The target is Cystatin-B from Oryzias.

Target sequence: LKCKRGLTETRVANEDIQKICNLVKDRAEEMAGKRFDLFGAISYRSQVVAGIMYYIKVRTVIGKENFVHIEVFEDLEGNTELVKIQDGHKYPDPIEPL

Starting antibody Fv, with heavy (HC) and light (LC) chains each numbered sequentially: VH: QVQLQESGPGLVKPSETLSLTCTVSGFSVSNHRLHWVRQAPGKGLEWLGVIAGKIFKLYNTPFTSRLTISVDTSKNQFSLKLSSVTAADTAVYYCAREEDHAFAHWGQGTLVTVSS VL: EIVLTQSPDFQSVTPKEKVTITCRASQSVSKYLHWYQQKPDQSPKLLIKHASQLASGIPSRFSGSGSGTDFTLTINSLEAEDAATYYCQQSLDLAFTFGQGTKLEIK

Backbone model:
Amino acid sequence: LKCKRGLTETRVANEDIQKICNLVKDRAEEMAGKRFDLFGAISYRSQVVAGIMYYIKVRTVIGKENFVHIEVFEDLEGNTELVKIQDGHKYPDPIEPL
Amino acid sequence: QVQLQESGPGLVKPSETLSLTCTVSGFSVSNHRLHWVRQAPGKGLEWLGVIAGKIFKLYNTPFTSRLTISVDTSKNQFSLKLSSVTAADTAVYYCAREEDHAFAHWGQGTLVTVSS
Amino acid sequence: EIVLTQSPDFQSVTPKEKVTITCRASQSVSKYLHWYQQKPDQSPKLLIKHASQLASGIPSRFSGSGSGTDFTLTINSLEAEDAATYYCQQSLDLAFTFGQGTKLEIK
């Protein structure tokens, strides 16, 4: 029943999570192969792993509902790396690592 | 115990701004997805918009130019402003908290009448 | 925009009878369909979430079924206090939308 140690429950995003999203937006567009109308954080989960891994639901379009799930690693020195992006999510889709 | 309570003027003149506040208790406004829904007399429910974490906002399309939803974390409140109102904006206004993607918690509603 | 259409708009019913109300979505909403009861001059009350999950404190005579586009709310053995207007609501997409409502009255 306990598959991921130290992984938080889903939380409402805050300004700190939005800052992480802003730092990786250009890289996310590059990896997704398209531009996003916006990149607004909705919710997230986190996990301590010699740094922090963030799993974030991000809203990407204005007129049509679309969400991406991103995985972002923040190392102990505060550097961020976009690890993965999954496009095509709907609003209620749960945040699942991998 | 989770509670939400709407407050604000019951009468607003046409072309002016409707302003309502939802005061909550039993939870922090910054930790939940919070919505406004309205219901014109004798009519059905109409979703207006959502705010979450002070940073995520989305408004129903007909209202995008007139609606503002905001949060005051120090007072544990969130609010609605609807500009340039007409008689068509007369309704009972509800605040609601989303839980598991449904509205499990509602305020009691407040009637706002738009009239000269 | 996902349009939800309820049937019937209005139904006059006898106590202890079984009542069904339908909600049809213009496109799939998966299981993200919820039902509310609203009595006159009251706020809506959540009855069923995620198509079939009974909300806390709701009597077991209420049940829900369906997925995708076709959903049903059932009241087994109607009680007089069940006279109300019932709404379905989808949460697959923002903006959330509601059905037009079904009013139940007691004969």
């Amino acid at each position: 029943l306990k598959c991921k140690r130290g992984l938080t429950e889903t939380r409402v995003a805050n300004e700190d999570i939005q800052k992480i999203c802003n730092l990786v937006k250009d890289r996310a567009e590059e990896m997704a192969g398209k531009r996003f109308d916006l990149f607004g954080a909705i919710s997230y989960r986190s996990q301590v792993v010699a740094g922090i891994m963030y799993y974030i639901k991000v809203r990407t379009v204005i007129g049509k509902e679309n969400f991406v799930h991103i995985e972002v690693f923040e190392d102990l020195e505060g550097n961020t790396e976009l690890v993965k992006i999954q496009d095509g999510h709907k609003y209620p889709d749960p945040i699942e690592p991998l | 115990q989770v509670q939400l309570q709407e407050s604000g003027p019951g009468l607003v003149k046409p072309s002016e701004t409707l302003s309502l506040t939802c005061t909550v208790s039993g939870f922090s406004v910054s930790n939940h997805r919070l919505h406004w829904v309205r219901q014109a007399p004798g009519k059905g429910l109409e979703w207006l918009g959502v705010i979450a974490g002070k940073i995520f906002k989305l408004y129903n399309t007909p209202f995008t130019s007139r609606l503002t939803i905001s949060v005051d974390t120090s007072k544990n409140q969130f609010s609605l402003k609807l500009s340039s109102v007409t008689a068509a904006d007369t309704a009972v206004y509800y605040c609601a908290r989303e839980e598991d993607h449904a509205f499990a918690h509602w305020g009691q509603g407040t009637l706002v009448t738009v009239s000269s | 925009e996902i349009v939800l259409t309820q049937s019937p708009d209005f139904q006059s019913v006898t106590p202890k009878e079984k009542v069904t109300i339908t909600c049809r979505a213009s496109q799939s909403v998966s299981k993200y369909l919820h039902w509310y009861q609203q009595k006159p001059d009251q706020s809506p009350k959540l009855l069923i979430k995620h198509a079939s999950q009974l909300a806390s404190g709701i009597p077991s005579r209420f049940s829900g079924s369906g997925s995708g586009t076709d959903f049903t709310l059932t009241i087994n053995s109607l009680e007089a206090e069940d006279a109300a207007t019932y709404y379905c609501q989808q949460s697959l997409d923002l903006a959330f939308t509601f059905g037009q409502g079904t009013k139940l009255e007691i004969k």

Every structure and binding outcome here comes from computation, not from measurement.

## Step 1: HC 53 and LC 94

What happens with valine in place of HC Gly53 and tyrosine in place of LC Leu94?

Prediction: Computed binding goes down sharply, and the starting design remains the parent, the best design so far. HC Gly53 grazes target Val12, Ala13 and Asn14, while LC Leu94 rests against target Tyr91. The variant cannot be placed reliably, so its contacts are unknown. Both replacements add bulk, and either could crowd the interface.

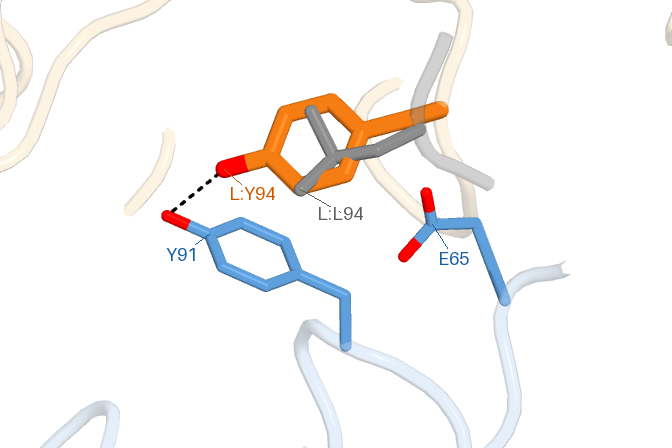
Tyrosine (orange) in place of LC Leu94 (gray), with target Glu65 and Tyr91 (blue). Dashes in these pictures mark polar contacts in a single prediction; only those that persist from model to model count as bonds in the text.

## Step 2: HC 56 and LC 94

How does the design fare with valine in place of both HC Phe56 and LC Leu94?

Prediction: It is predicted to bind far more weakly. In the parent, HC Phe56 lies against target Ile42 and Arg59, and LC Leu94 against target Tyr91. No dependable complex emerges for the variant. Valine is hydrophobic too, but shortening both side chains may remove too much contact surface.

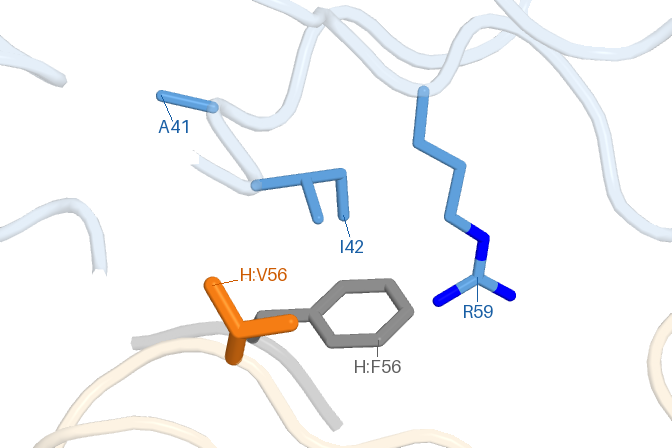
Valine in place of HC Phe56, with target Ala41, Ile42 and Arg59.

## Step 3: HC 32 and HC 101

What about valine in place of HC His32 and tryptophan in place of HC His101?

Prediction: Computed binding goes down. HC position 32 only brushes target Val12, before and after. HC His101 contacts target Pro92, and the tryptophan reaches target Tyr91 as well. The LC Ala95 backbone gains a hydrogen bond to target Glu65, while HC Ile55 loses target Ala13. These contacts do not readily explain the decline.

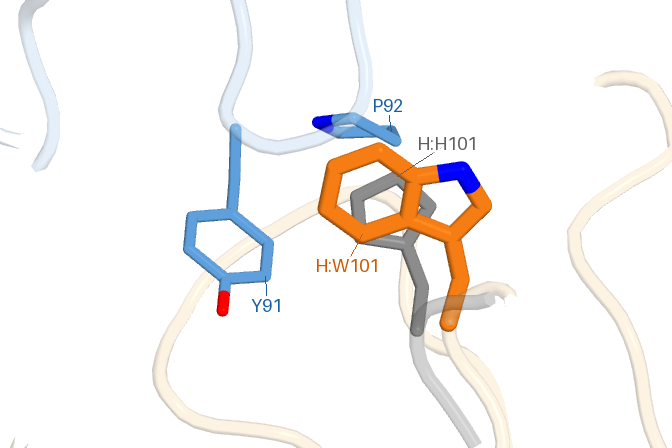
Tryptophan in place of HC His101, with target Tyr91 and Pro92.

## Step 4: HC 31 and HC 101

What follows from phenylalanine in place of HC Asn31 and valine in place of HC His101?

Prediction: This variant is expected to bind more weakly. Like the asparagine, HC Phe31 hardly reaches target Val12, and HC Val101 keeps the contact with target Pro92. The unchanged pattern offers no clear cause, although valine may cover proline less well than a flat ring does.

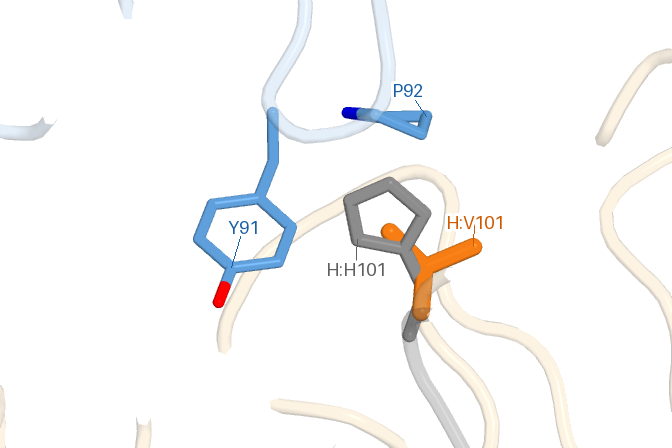
Valine in place of HC His101, with target Tyr91 and Pro92.

## Step 5: HC 58 and LC 92

Which way does the result move with arginine in place of HC Leu58 and phenylalanine in place of LC Leu92?

Prediction: Computed binding goes far down. The parent sets HC Leu58 against target Arg59 and LC Leu92 against target Lys90 and Pro92. With no trustworthy structure for the variant, we can only infer a cause: arginine may repel target Arg59, or the rigid ring may not fit where leucine does.

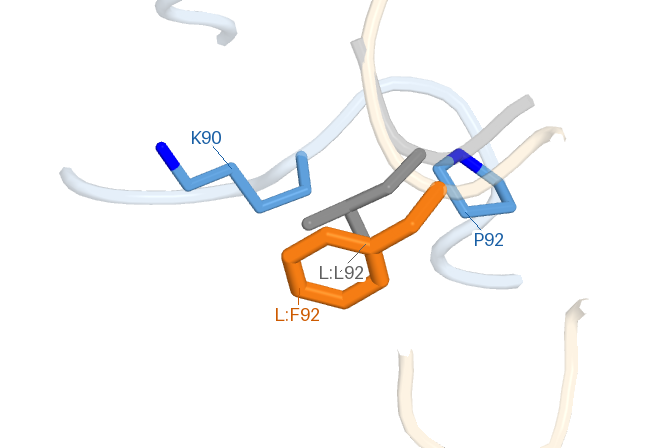
Phenylalanine in place of LC Leu92, with target Lys90 and Pro92.

## Step 6: HC 30 and HC 55

What would you expect from methionine in place of HC Ser30 and lysine in place of HC Ile55?

Prediction: Much weaker binding is predicted. HC Ser30 only skims target Val12, whereas HC Ile55 nestles against target Ala13, Asn14 and Glu15, where a loop meets a helix. The variant's position is uncertain. Lysine might seem a partner for target Glu15, but compact nonpolar packing may matter more here.

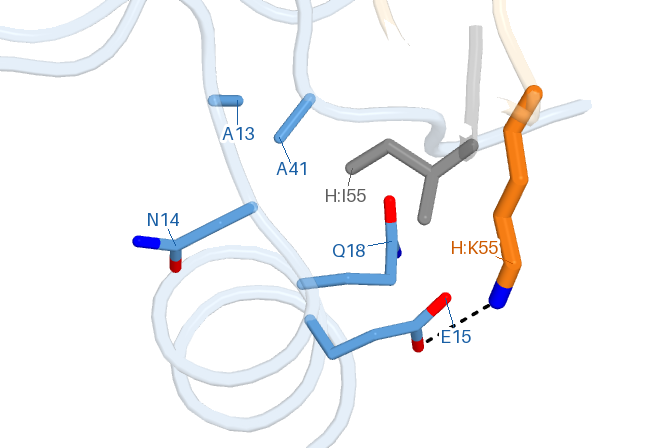
Lysine in place of HC Ile55, with target Ala13, Asn14, Glu15 and Gln18.

## Step 7: HC 98 and LC 32

What is the effect of methionine in place of HC Glu98 and valine in place of LC Tyr32?

Prediction: Computed binding goes down steeply. HC Glu98 both touches and hydrogen-bonds to target Tyr91, and LC Tyr32 leans on target Pro92. The new contacts cannot be assigned with confidence. Methionine is a poor hydrogen-bond acceptor and valine has no aromatic face, so either loss could be responsible.

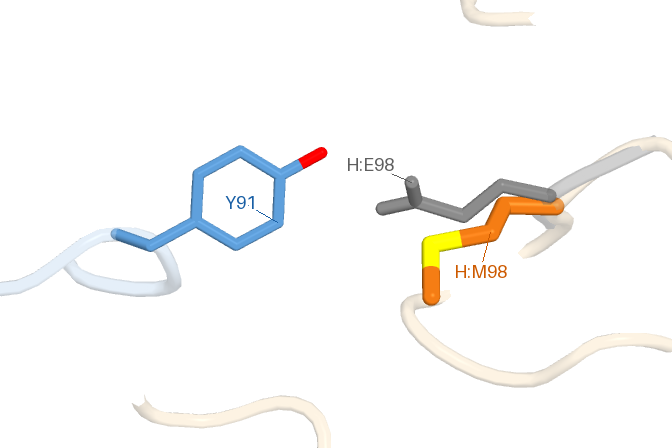
Methionine in place of HC Glu98, overlaid on the parent's pose, with target Tyr91.

## Step 8: HC 52 and HC 58

How do tryptophan in place of HC Ala52 and glutamate in place of HC Leu58 compare with the parent?

Prediction: The variant is predicted to bind more weakly. HC Ala52 scarcely meets target Val12, but tryptophan spreads over target Arg11, Val12, Ile42 and Ser43. HC Glu58 turns leucine's packing against target Arg59 into a salt bridge. HC Phe56 gains target Tyr91, the HC Lys57 backbone hydrogen-bonds to target Arg59, and HC Ile55 loses target Ala13. The added contacts do not explain the result; perhaps burying charge or accommodating tryptophan costs more than they return.

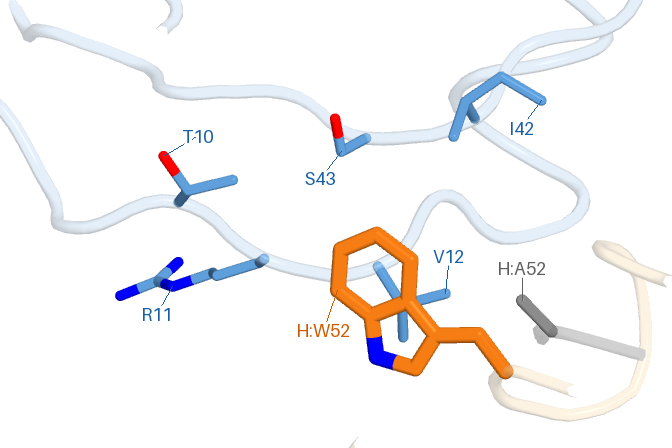
Tryptophan in place of HC Ala52, with target Arg11, Val12, Ile42 and Ser43.

## Step 9: HC 52 and LC 94

What comes of serine in place of HC Ala52 and valine in place of LC Leu94?

Prediction: Computed binding goes down. HC Ser52 keeps alanine's faint contact with target Val12 and also grazes target Ile42, while LC Val94 still meets target Tyr91. Hydrogen bonds appear between the HC Lys57 backbone and target Arg59, and between HC His101 and the target Pro92 backbone. No lost contact accounts for the decline, though valine at LC 94 also features in step 2 and may be too short.

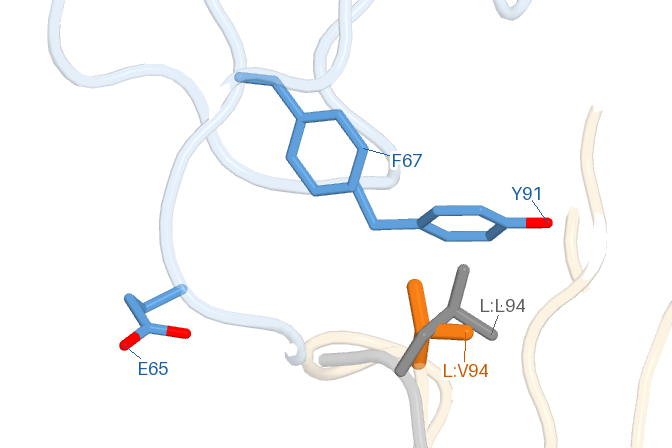
Valine in place of LC Leu94, with target Glu65, Phe67 and Tyr91.

## Step 10: HC 30 and HC 55

What if the design has glycine in place of HC Ser30 and arginine in place of HC Ile55?

Prediction: It is expected to bind far more weakly. HC Ser30 is marginal beside target Val12, while HC Ile55 covers target Ala13 through Glu15. No reliable arrangement is found for the variant. Together with step 6, this suggests that a long, positive side chain suits HC 55 poorly, although HC 30 changes both times.

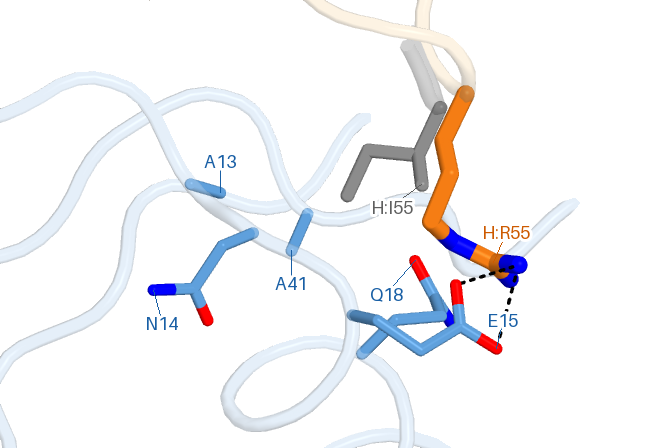
Arginine in place of HC Ile55, with target Ala13, Asn14, Glu15 and Gln18.

## Step 11: HC 101 and LC 32

Where do valine in place of HC His101 and leucine in place of LC Tyr32 lead?

Prediction: Computed binding goes down by a wide margin. Both original rings press on target Pro92, and the variant yields no convincing complex. Proline packs well against aromatic faces, so removing both rings plausibly leaves it poorly held.

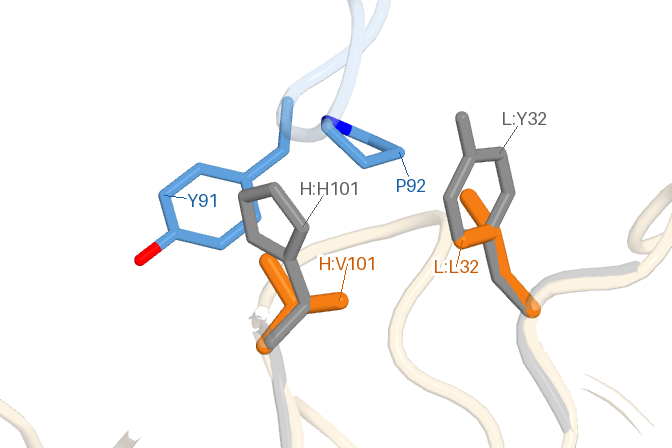
Valine in place of HC His101 and leucine in place of LC Tyr32, overlaid on the parent's pose, with target Tyr91 and Pro92.

## Step 12: HC 33 and LC 32

What happens with valine in place of HC Arg33 and phenylalanine in place of LC Tyr32?

Prediction: The design is predicted to bind more tightly, and it becomes the parent. HC Arg33 packs against target Tyr91 and hydrogen-bonds to it, whereas valine only brushes target Val12 and Tyr91. LC Phe32 keeps a ring on target Pro92, and the HC Lys57 backbone gains a hydrogen bond to target Arg59. Perhaps arginine is costly to bury, or the tyrosine hydroxyl is unhelpful; this step cannot separate the two.

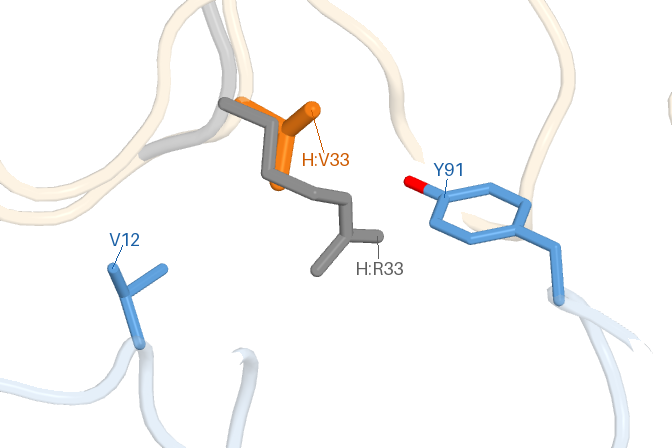
Valine in place of HC Arg33, with target Val12 and Tyr91.

## Step 13: HC 56 and LC 94

How does this parent respond to isoleucine in place of HC Phe56 and asparagine in place of LC Leu94?

Prediction: Computed binding goes down sharply. In the parent, HC Phe56 covers target Ile42 and Arg59. LC Leu94 touches target Tyr91 and Glu65, and its backbone hydrogen-bonds to the latter. The variant's contacts are unresolved, but losing the ring or putting a polar amide beside target Tyr91 could disrupt packing.

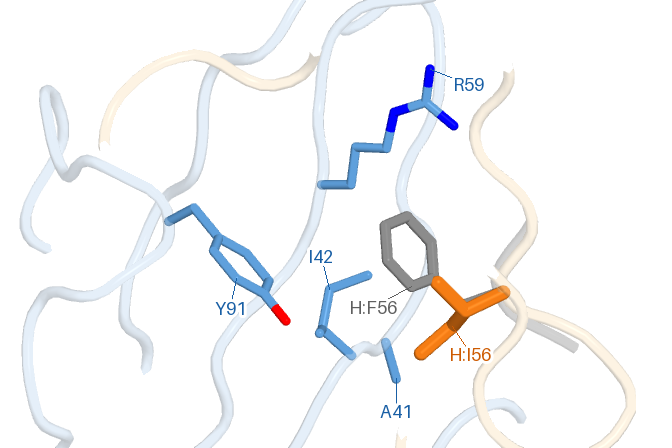
Isoleucine in place of HC Phe56, overlaid on the parent's pose, with target Ala41, Ile42, Arg59 and Tyr91.

## Step 14: LC 32 and LC 94

What about tyrosine in place of both LC Phe32 and LC Leu94?

Prediction: Weaker binding is predicted. The restored LC Tyr32 contacts target Pro92 as phenylalanine does. LC Tyr94 still touches target Glu65 and Tyr91 but loses the backbone hydrogen bond to that glutamate, and the bond between the HC Lys57 backbone and target Arg59 also disappears. As in step 1, tyrosine may be too bulky for LC 94, though it is never tested alone.

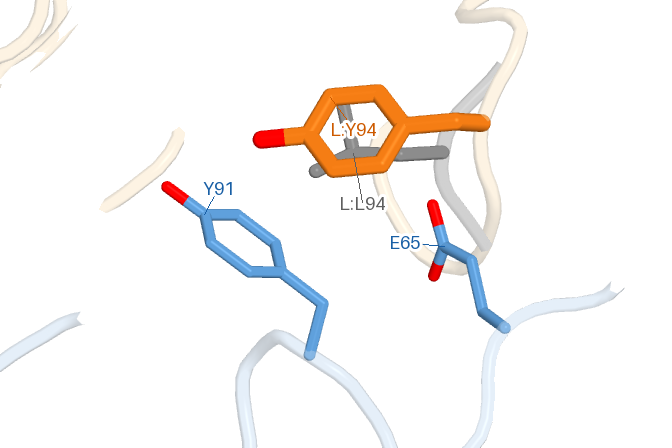
Tyrosine in place of LC Leu94, with target Glu65 and Tyr91.

## Step 15: HC 101 and LC 94

What would you expect from phenylalanine in place of HC His101 and methionine in place of LC Leu94?

Prediction: Computed binding goes up, and both replacements carry forward. HC Phe101 adds target Tyr91 to histidine's contact with target Pro92. LC Met94 keeps target Tyr91 and trades its contacts with target Glu65 for packing against target Ile42 and a backbone hydrogen bond to target Arg59. HC Ile55 shifts from target Ala13 and Asn14 to Glu15 and Gln18, HC Phe56 gains target Gly40, and HC Lys57 loses its backbone bond. Flexible methionine may fit where branched or rigid side chains cannot, and phenylalanine may supply an aromatic face without tryptophan's bulk.

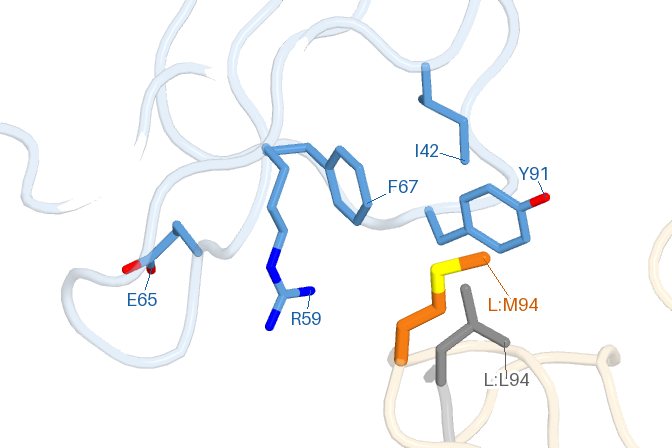
Methionine in place of LC Leu94, with target Ile42, Arg59, Glu65, Phe67 and Tyr91.

## Step 16: HC 103 and LC 93

What follows from leucine in place of HC Phe103 and asparagine in place of LC Asp93?

Prediction: This variant is predicted to bind more tightly and takes over as the parent. Neither residue at HC 103 contacts the target steadily, so any effect there is probably indirect. LC Asp93 also lacks a lasting contact in the outgoing parent, but asparagine settles against target Glu65, and the LC Met94 backbone gains a hydrogen bond to that glutamate. HC Ile55 exchanges target Gln18 for Asn14, and HC Phe56 exchanges target Ala41 for Leu38. Removing a negative charge may ease repulsion from target Glu65, though neither replacement is isolated.

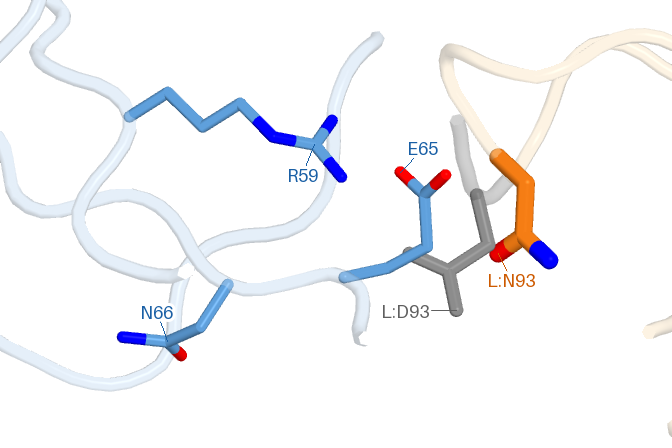
Asparagine in place of LC Asp93, with target Arg59, Glu65 and Asn66.

## Step 17: HC 53 and LC 93

What comes of valine in place of HC Gly53 and phenylalanine in place of LC Asn93?

Prediction: Computed binding goes far down, so the parent stays. HC Gly53 lightly touches target Val12 and Ala13, and LC Asn93 rests on target Glu65. The variant has no dependable placement. Valine at HC 53 also accompanies the large drop in step 1, hinting that this loop needs glycine's small size or flexibility, but a large nonpolar ring beside target Glu65 could contribute too.

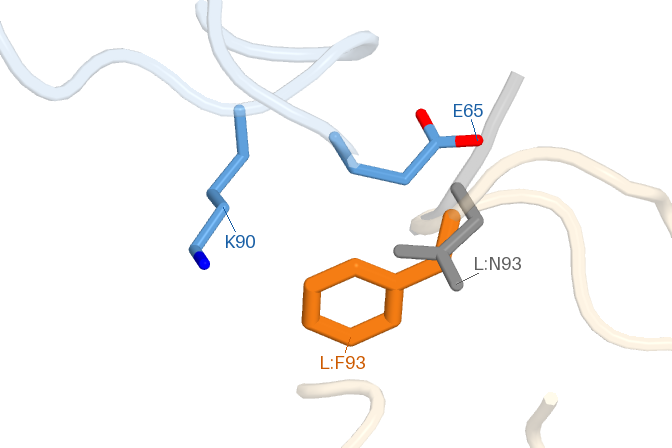
Phenylalanine in place of LC Asn93, overlaid on the parent's pose, with target Glu65 and Lys90.

## What the target wants

The best design comes from step 16 and is predicted to bind far more tightly than the start, with a confidently modelled interface. It carries HC Val33, Phe101 and Leu103, and LC Phe32, Asn93 and Met94.

Final sequence: VH: QVQLQESGPGLVKPSETLSLTCTVSGFSVSNHVLHWVRQAPGKGLEWLGVIAGKIFKLYNTPFTSRLTISVDTSKNQFSLKLSSVTAADTAVYYCAREEDFALAHWGQGTLVTVSS VL: EIVLTQSPDFQSVTPKEKVTITCRASQSVSKFLHWYQQKPDQSPKLLIKHASQLASGIPSRFSGSGSGTDFTLTINSLEAEDAATYYCQQSLNMAFTFGQGTKLEIK

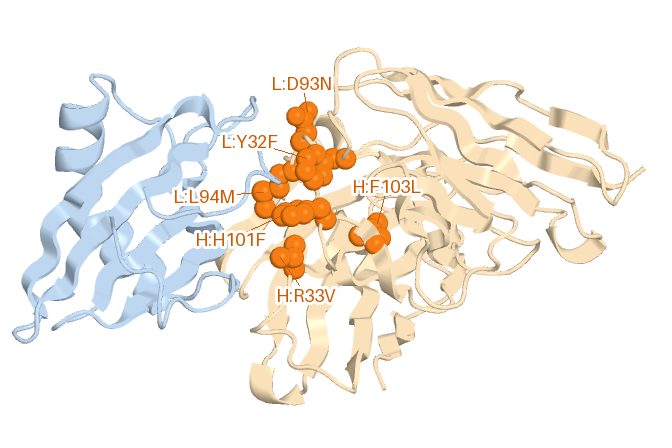
The final complex, with the target pale blue, the binder pale orange and side chains that differ from the start as orange spheres.

The predictions favor a largely nonpolar enclosure around target Tyr91 and Pro92. HC Phe101, LC Phe32 and LC Phe96 supply aromatic rings, and HC Glu98 supplies a hydrogen bond. LC Leu92 lies against target Lys90 and Pro92 and bonds backbone to backbone with target Tyr91.

Nearby, they favor flexible, hydrophobic methionine at LC 94, reaching target Ile42, Phe67 and Tyr91. Target Glu65 is met by neutral LC Asn93 and by backbone hydrogen bonds from LC Met94 and Ala95. The second HC binding loop keeps hydrophobic side chains: HC Ile55 on target Asn14 and Glu15, HC Phe56 across target Leu38, Gly40, Ile42 and Arg59, and HC Leu58 on target Arg59.

The predictions disfavor positive charge at HC 55, either charge at HC 58, valine at HC 53, removing the rings at HC 56, HC 101 or LC 32, and valine, asparagine or tyrosine at LC 94. Because every step pairs two replacements, each of these preferences remains an inference.